User: The target is ribonuclease VapC from Gammaproteobacteria.

Target sequence: MRYLLDTNIVIAAIKKQPAVLTKMADIQTSNLILSPIVLGELELGVLKSKWQKANAERLLIIKKRLPLIPLNAETSYHYGKLRAQLELQGTPIGANDYWIAAHTISLHAVLVTGNIREFARVENLQIENWLEL

Starting minibinder: QEVSEEFAPALEDLFELLAEAHADGDKRAKEIFKDIIEILEKESKKNKKSGSYFDEPNSKADKAILKIFKKYKKEN

Predicted structure:
């Protein structure tokens, strides 16, 4: 089973939060995957931080260790489908969150996020929150 | 004791330990990881600030992790 890590989970791992590290310890690193959307948010977060050099080096370790899985046509199909459904229901989510959810679904993965409320609106998305225990 | 000048080495050592624990079912790597988690839990209780943004590196935790890792490398 592959686990796609949302931005807040990767930051928690970099900050060595015990709950996140304990969960990662039970999963092979090849099954802890990154989306390019999440990596883009991490790159922005580094550039906005006070300790840019130190945080860039921490992010480099993540980029070196965790597989980066590209988007493809199947991702785009799921993006259109889930976004159309959520817009028709009047329950939109964040612009990047549509892509993160679509990427997770297309890979048959589990999304790991602290933003349960936002992603729970997406049908057929498996979600775990490692920030709780 | 080695001072973590860039804070990255402690994180890299932690990921290497995770890989060793998974690759061969290394009992020793799992035990060392648990010791590191105990230190991090103590540091987390002292630090009430938490968030999903990059912040200041924690050099005390990094030094403690590096010390444990040096002991592990000697015995391996």
């Amino acid at each position: 089973m592959r686990y796609l890590l949302d931005t807040n989970i990767v930051i928690a791992a970099i900050k060595k939060q015990p709950a996140v590290l304990t969960k990662m310890a039970d999963i092979q690193t090849s099954n802890l995957i990154l989306s390019p959307i999440v990596l883009g948010e991490l790159e922005l977060g580094v550039l906005k931080s006070k300790w840019q050099k130190a945080n860039a080096e921490r992010l480099l370790i993540i980029k070196k260790r965790l597989p980066l899985i590209p988007l493809n046509a199947e991702t785009s199909y799921h993006y259109g489908k889930l976004r159309a459904q959520l817009e028709l229901q009047g329950t939109p989510i964040g612009a990047n969150d549509y892509w993160i959810a679509a990427h997770t679904i297309s890979l048959h993965a589990v999304l790991v996020t602290g933003n349960i409320r936002e992603f729970a609106r997406v049908e057929n998305l498996q979600i775990e929150n490692w920030l709780e225990l | 004791q080695e001072v973590s000048e860039e804070f990255a080495p402690a994180l890299e050592d932690l990921f290497e330990l995770l890989a060793e624990a998974h690759a061969d079912g290394d009992k020793r790597a799992k035990e060392i990881f648990k010791d590191i988690i105990e230190i991090l839990e103590k540091e987390s209780k002292k630090n009430k600030k938490s968030g999903s943004y990059f912040d200041e590196p924690n050099s005390k935790a990094d030094k403690a992790i590096l010390k444990i890792f040096k002991k592990y490398k000697k015995e391996n």

All structures and outcomes here are predictions from modelled interfaces, not measurements. In the first round, what do the binder mutations Leu18Met, Ser44Arg and Tyr53Gly do?

Advisor: They come out ahead in the prediction, and this design becomes the parent for the next round. Leu18 touches the target's Ala25, while the longer, flexible methionine also reaches its Leu21 and Met24. Arg44 meets target Pro18, where serine has no steady partner. Position 53 hydrogen bonds to target Lys15 through its backbone, so glycine keeps that bond. Wider nonpolar contact may help, but no mutation is tested alone.

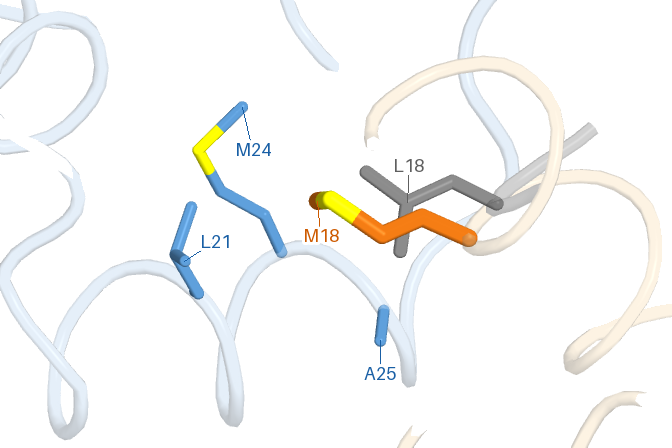
Leu18Met, with the old side chain gray, the new one orange, and target Leu21, Met24 and Ala25 blue. Each close-up shows one of several predicted models, with close polar atoms joined by dashes; some don't hold up in repeat predictions, and the text doesn't count them.

User: What about Glu12Leu with Phe54Met?

Advisor: The pair falls behind the parent. The binder's Phe54 sits among target Ile11, Ile14, Leu42, Gly45, Val46 and Asn55, and methionine loses Ile14, Leu42 and Gly45. A slim chain probably fills this largely hydrophobic pocket less well than a ring. Leu12 keeps the glutamate's contact with target Ile61.

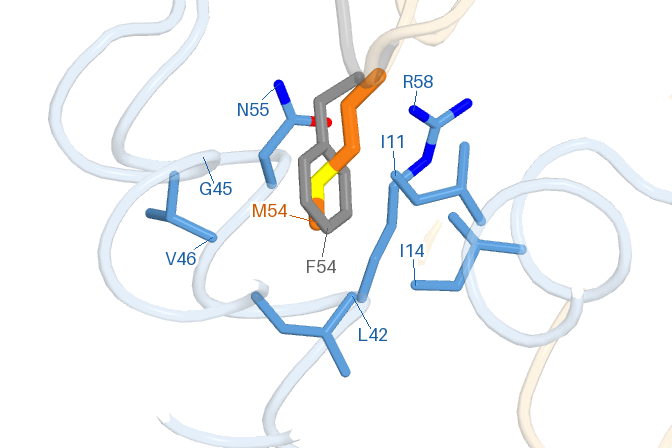
Phe54Met among target Ile11, Ile14, Leu42, Gly45, Val46 and Asn55.

User: And Phe15Gln, Phe54Asn and Asp62Asn?

Advisor: This variant lands far behind, with no reliable placement on the target. In the parent, Phe15 lies against target Ile61, Ile62 and Arg65, and Asp62 forms a salt bridge with target Lys16. Making both rings polar amides while neutralizing that charge plausibly removes several anchors at once.

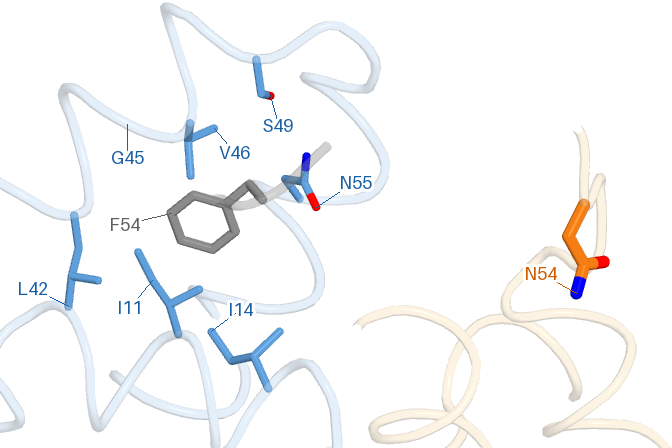
Phe54Asn laid onto the parent's pose, near target Ile11, Ile14, Leu42 and Val46.

User: How do Glu12Phe and Glu41Leu fare?

Advisor: They come out behind. Despite its size, Phe12 only grazes target Ile61 and Arg65, whereas glutamate rests against Ile61. Leu41 contacts target Pro18 just as Glu41 does. Neither gains a firm contact, and removing acids may be unhelpful against a surface rich in lysine and arginine.

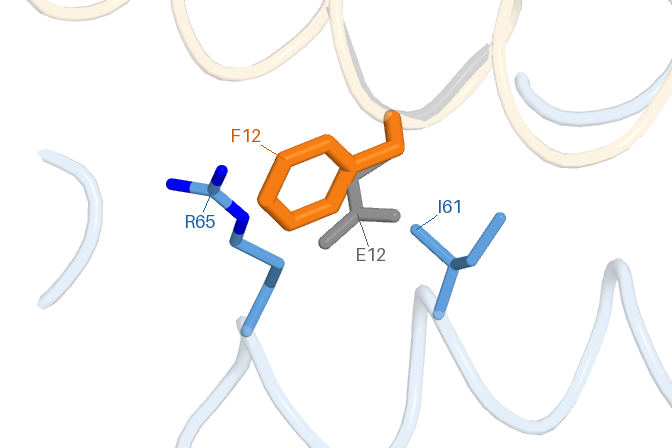
Glu12Phe beside target Ile61 and Arg65.

User: What happens with Leu14Val, Phe15Ala and Arg44Gln?

Advisor: The prediction puts them behind the parent. Ala15 still touches target Arg65 but loses Ile61, Ile62 and the backbone hydrogen bond to Arg65. Val14 gives up target Lys16 and merely brushes Leu21, while Gln44 stays on target Pro18. The shortened side chains on the binder's first helix are the likely cost.

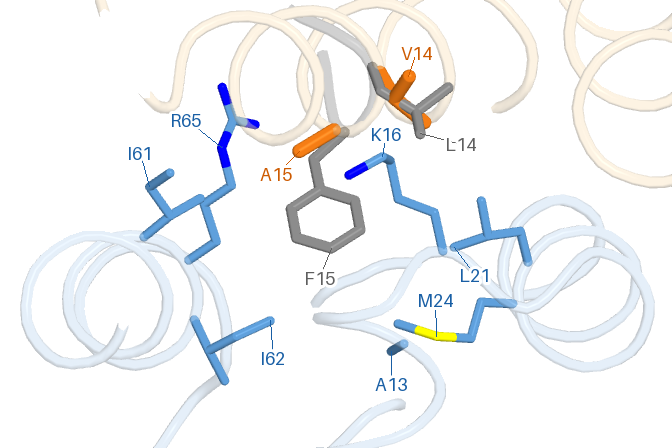
Phe15Ala and Leu14Val with target Lys16, Leu21, Ile61, Ile62 and Arg65.

User: What do Glu16Asp, Met18Gln and Leu40Ile give?

Advisor: A design far behind the parent, too uncertainly placed to read new contacts. The mutations involve Glu16's salt bridge to target Arg65, Met18's nonpolar patch, and Leu40's contact with target Lys16 and Pro18. This round cannot separate their effects.

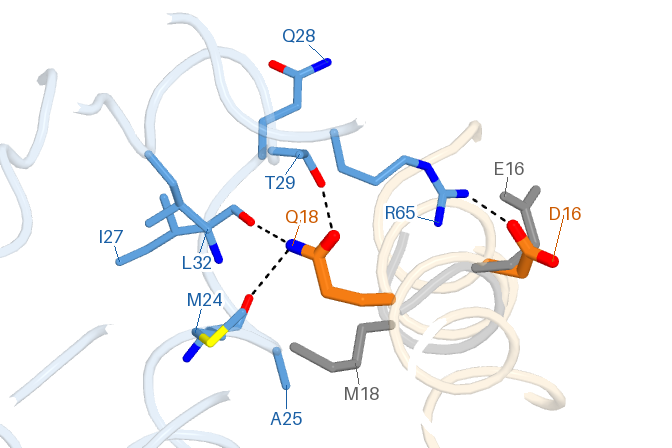
Met18Gln and Glu16Asp with target Met24, Ala25, Ile27 and Arg65.

User: And Met18Gln alone?

Advisor: It also comes out far behind, again without a dependable pose. Glutamine is about as long as methionine, but its amide needs hydrogen bond partners that the side chains of target Leu21, Met24 and Ala25 cannot supply. The patch appears to need nonpolar chemistry, and this mutation could by itself account for the previous round.

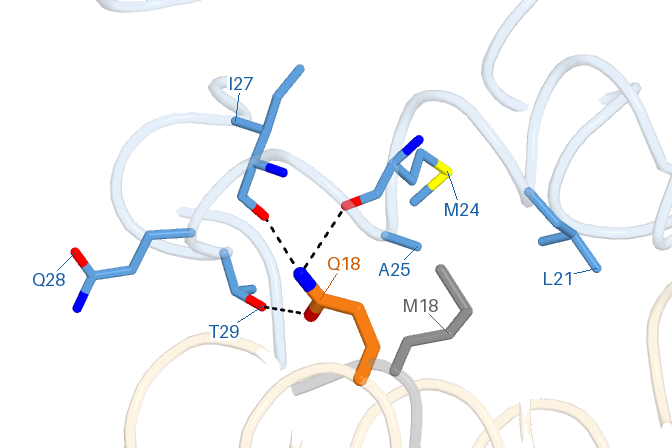
Met18Gln near target Leu21, Met24 and Ala25.

User: How about Leu40Trp, Glu56Asp and Pro57Ile?

Advisor: These trail the parent by a wide margin, and no clear binding arrangement emerges. Tryptophan may be too bulky for Leu40's place against target Lys16 and Pro18. Replacing Pro57, which leans on target Trp51 and Arg58, may also loosen the binder's loop. Glu56 has only a glancing contact with target Arg58 to lose.

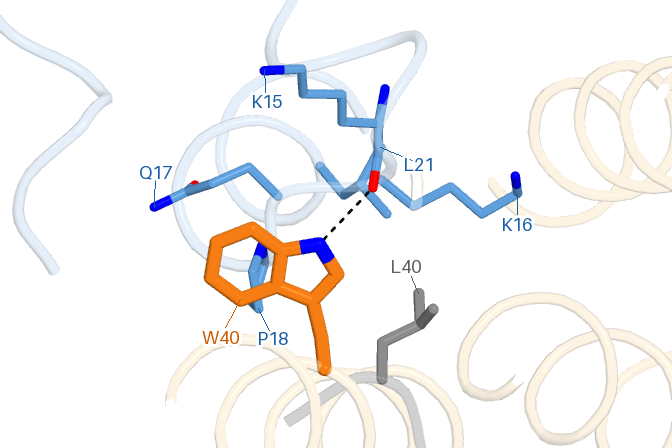
Leu40Trp beside target Lys16, Pro18 and Leu21.

User: What comes of Ala21Ile and His22Ser?

Advisor: They come out ahead and are carried forward. His22 rests against target Ile27 and Gln28. Ser22 keeps Ile27, hydrogen bonds to its backbone, and adds a backbone-to-backbone bond with target Ala25. The smaller residue may let the chains approach more closely. Ile21 lightly touches that same alanine, and binder Phe15 gains target Ala13, so the credit belongs to the pair.

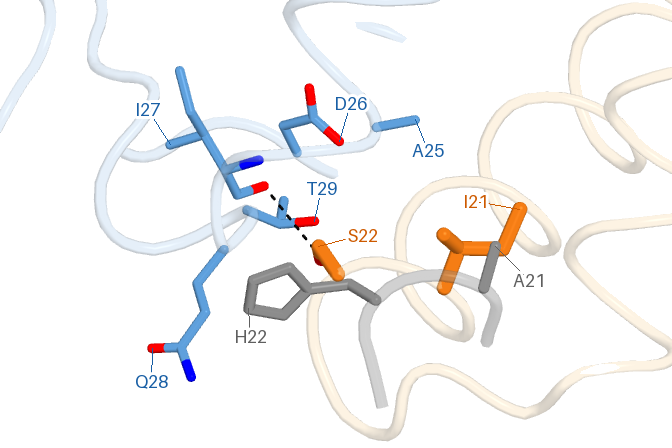
His22Ser and Ala21Ile with target Ala25, Ile27 and Gln28.

User: What about Glu16Gln, Phe33Ser and Asp55Trp?

Advisor: The variant drops far behind the new parent and cannot be placed with confidence. Binder Phe33 covers target Leu21, Thr22 and Ala25, which a small polar serine is unlikely to manage. Tryptophan cannot reproduce Asp55's salt bridge with target Lys15. Either loss could matter, while Glu16 only skims target Arg65 in this parent.

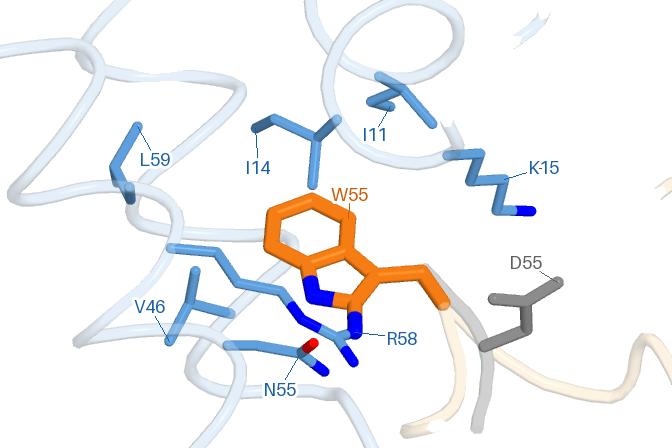
Asp55Trp near target Lys15, Val46, Asn55 and Arg58.

User: And Phe15Lys, Met18Tyr and Asp55Val?

Advisor: Far behind as well, with the pose unresolved. Lysine brings a charge to where Phe15 meets target Ala13, Ile61, Ile62 and the positive Arg65. Tyrosine is bulkier and stiffer than Met18, and valine removes the acid paired with target Lys15. Each is a plausible liability.

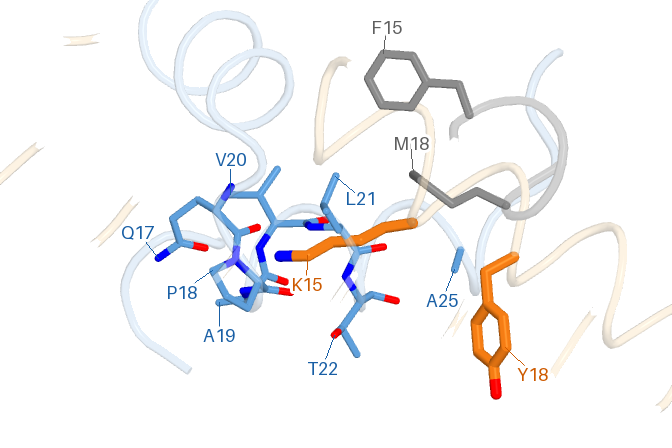
Phe15Lys and Met18Tyr laid onto the parent's pose, with target Pro18, Leu21, Thr22 and Ala25.

User: Where do Leu11Val, Phe15Val and Ser50Asp land?

Advisor: Behind the parent. Leu11 spans target Ile14, Lys16, Arg58 and Ile61, but valine reaches only Ile61. Val15 retains only target Arg65, and Asp50 loses serine's hydrogen bond to target Lys15. The lost contacts suggest that positions 11 and 15 need reach as well as hydrophobicity.

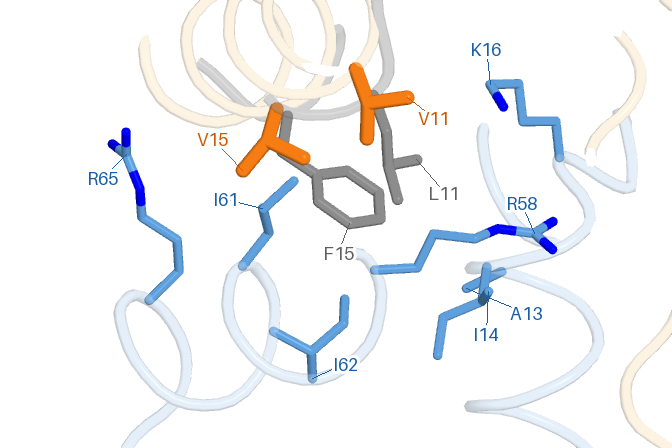
Phe15Val and Leu11Val with target Ile14, Lys16, Arg58, Ile61, Ile62 and Arg65.

User: How do Met18Arg, Arg44Asn and Asp55Gly compare?

Advisor: They come out far behind. Arg18 hydrogen bonds to target Thr29 and the backbone of Met24 and Ile27, but leaves Leu21. Asn44 only grazes target Gln17 and Pro18, and Gly55 loses the salt bridge to target Lys15. Binder Phe15 also trades target Ala13 and Ile61 for Met24. The new contacts apparently fail to make up for those lost.

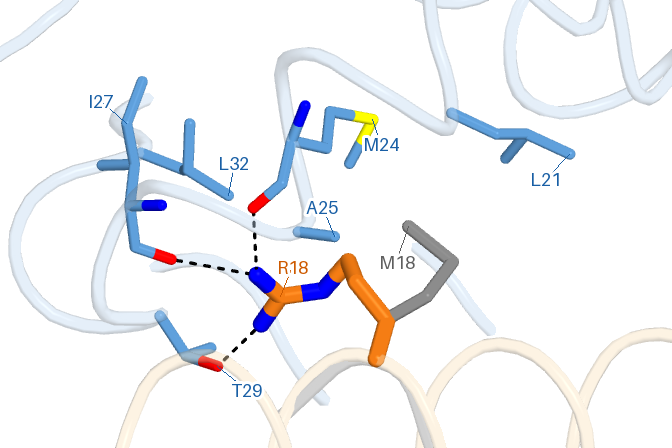
Met18Arg with target Leu21, Met24, Ala25, Ile27 and Thr29.

User: What do Leu14Ala, Ala19Ile and Ser52Thr do?

Advisor: They put the design far behind, without a trustworthy pose. Alanine trims away much of the side chain that meets target Lys16. In the parent, Ala19 just brushes target Thr29, as Ser52 does target Ile11 and Lys15. Branched replacements might crowd those spots, but the contacts do not single out a cause.

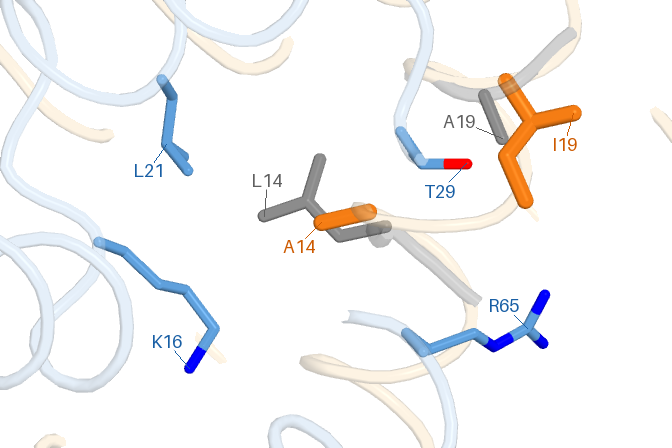
Ala19Ile and Leu14Ala with target Lys16, Leu21, Thr29 and Arg65.

User: And Ala61Leu by itself?

Advisor: It comes out ahead and joins the parent. Neither residue at this position in the binder's third helix steadily touches the target. Elsewhere, binder Leu14 and Leu40 gain target Leu21 and Pro18 respectively, while binder Ile37 loses Leu21. Binder Asp55 exchanges its salt bridge to target Lys15 for a backbone hydrogen bond with target Asn55. The benefit seems indirect, perhaps through how the binder's helices fit together.

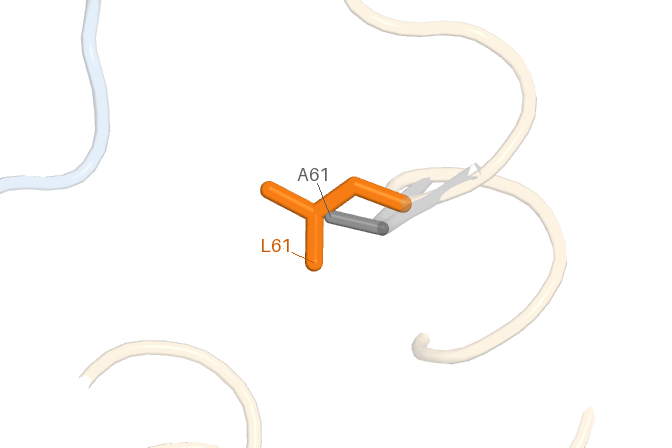
Ala61Leu, with no target residue close enough to be drawn.

User: What about Ile32Thr, Leu40Ile and Ser50Pro?

Advisor: The result is about level, so the parent stays. Ile40 keeps leucine's contacts with target Lys16 and Pro18, and positions 32 and 50 have no steady partner before or after. Binder Ile21 and Ile37 settle against target Ala25 and Leu21 without a net advantage.

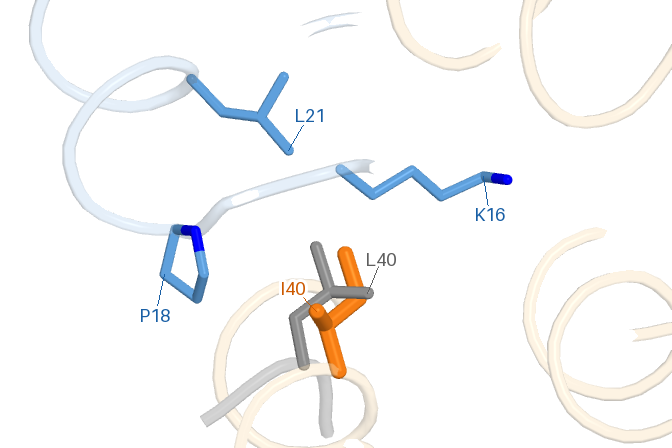
Leu40Ile beside target Lys16, Pro18 and Leu21.

User: How do Asp13Leu, Glu16Asp and Glu56Lys fare?

Advisor: They move ahead in the prediction and are all kept. Asp16 forms a salt bridge with target Arg65, which Glu16 hardly reaches, and binder Glu12 now pairs with that arginine too. Leu13 has no steady target contact, and Lys56 lies against target Trp51 as glutamate does. Binder Phe15 and Pro57 gain target Met24 and Arg58 respectively. Better charge pairing is a reasonable explanation, though Glu16Asp is never isolated.

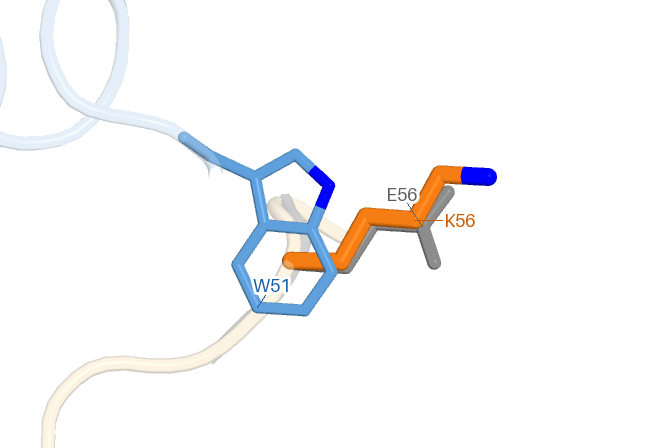
Glu56Lys beside target Trp51.

User: And Ser4Ala, Glu12Asp and Ala23Glu?

Advisor: They roughly tie with the parent and are not kept. Asp12 preserves the salt bridge to target Arg65 and adds a backbone hydrogen bond. Position 4 still has no steady partner, and Glu23 only skims target Gln28 and Thr29. Binder Leu14 and Phe15 lose target Leu21 and Ala13 respectively, possibly offsetting any gain.

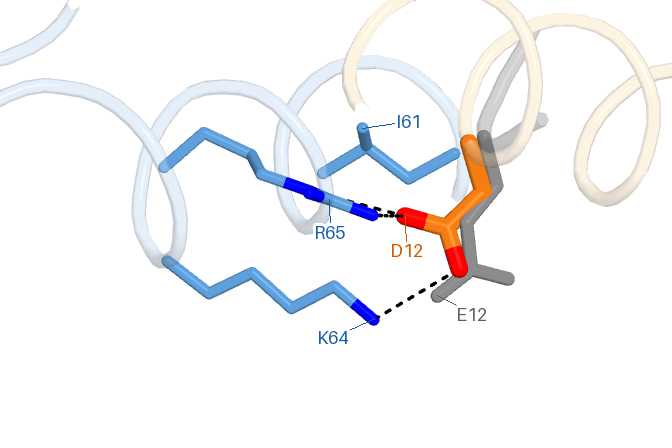
Glu12Asp with target Ile61, Lys64 and Arg65.

User: Which design is best overall?

Advisor: The parent formed in the seventeenth round, which comes out far ahead of the start with a confidently predicted interface. It carries Asp13Leu, Glu16Asp, Leu18Met, Ala21Ile, His22Ser, Ser44Arg, Tyr53Gly, Glu56Lys and Ala61Leu.

Final sequence: QEVSEEFAPALELLFDLMAEISADGDKRAKEIFKDIIEILEKERKKNKKSGSGFDKPNSKLDKAILKIFKKYKKEN

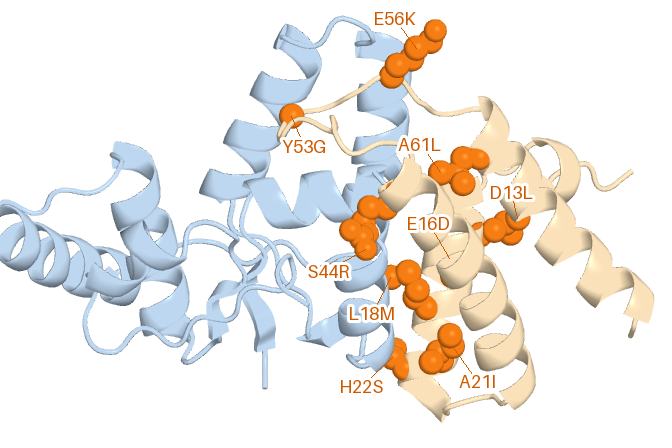
The final complex, with the target pale blue, the binder pale orange, and side chains that differ from the start as orange spheres.

User: What does this target want from a binder?

Advisor: The predictions favor sizeable nonpolar side chains along the binder's first helix: Leu11 against target Ile14 and Ile61, Leu14 against Lys16 and Leu21, Phe15 against Ile62 and Arg65, and Met18 over Leu21, Met24 and Ala25. On the second helix they favor Phe33 beside that last patch, with leucine or isoleucine at 40 and Arg44 near target Pro18. In the loop, they favor the ring of Phe54 in the pocket around target Ile11, Leu42 and Val46.

Around this core, the favored designs offer acids to the target's basic residues, at binder positions 12 and 16 for Arg65, 62 for Lys16, and 55 for Lys15 or Arg58. A small serine at 22 bonds to the target's backbone, and leucine at 61 helps without a steady target contact.

Most of these preferences are inferred from grouped mutations, since only Met18Gln and Ala61Leu are tested alone. Within that limit, the predictions argue against shortening binder positions 11, 14 and 15, putting tryptophan at 40, removing the acid at 55, and placing polar or charged side chains at 15, 18, 33 or 54.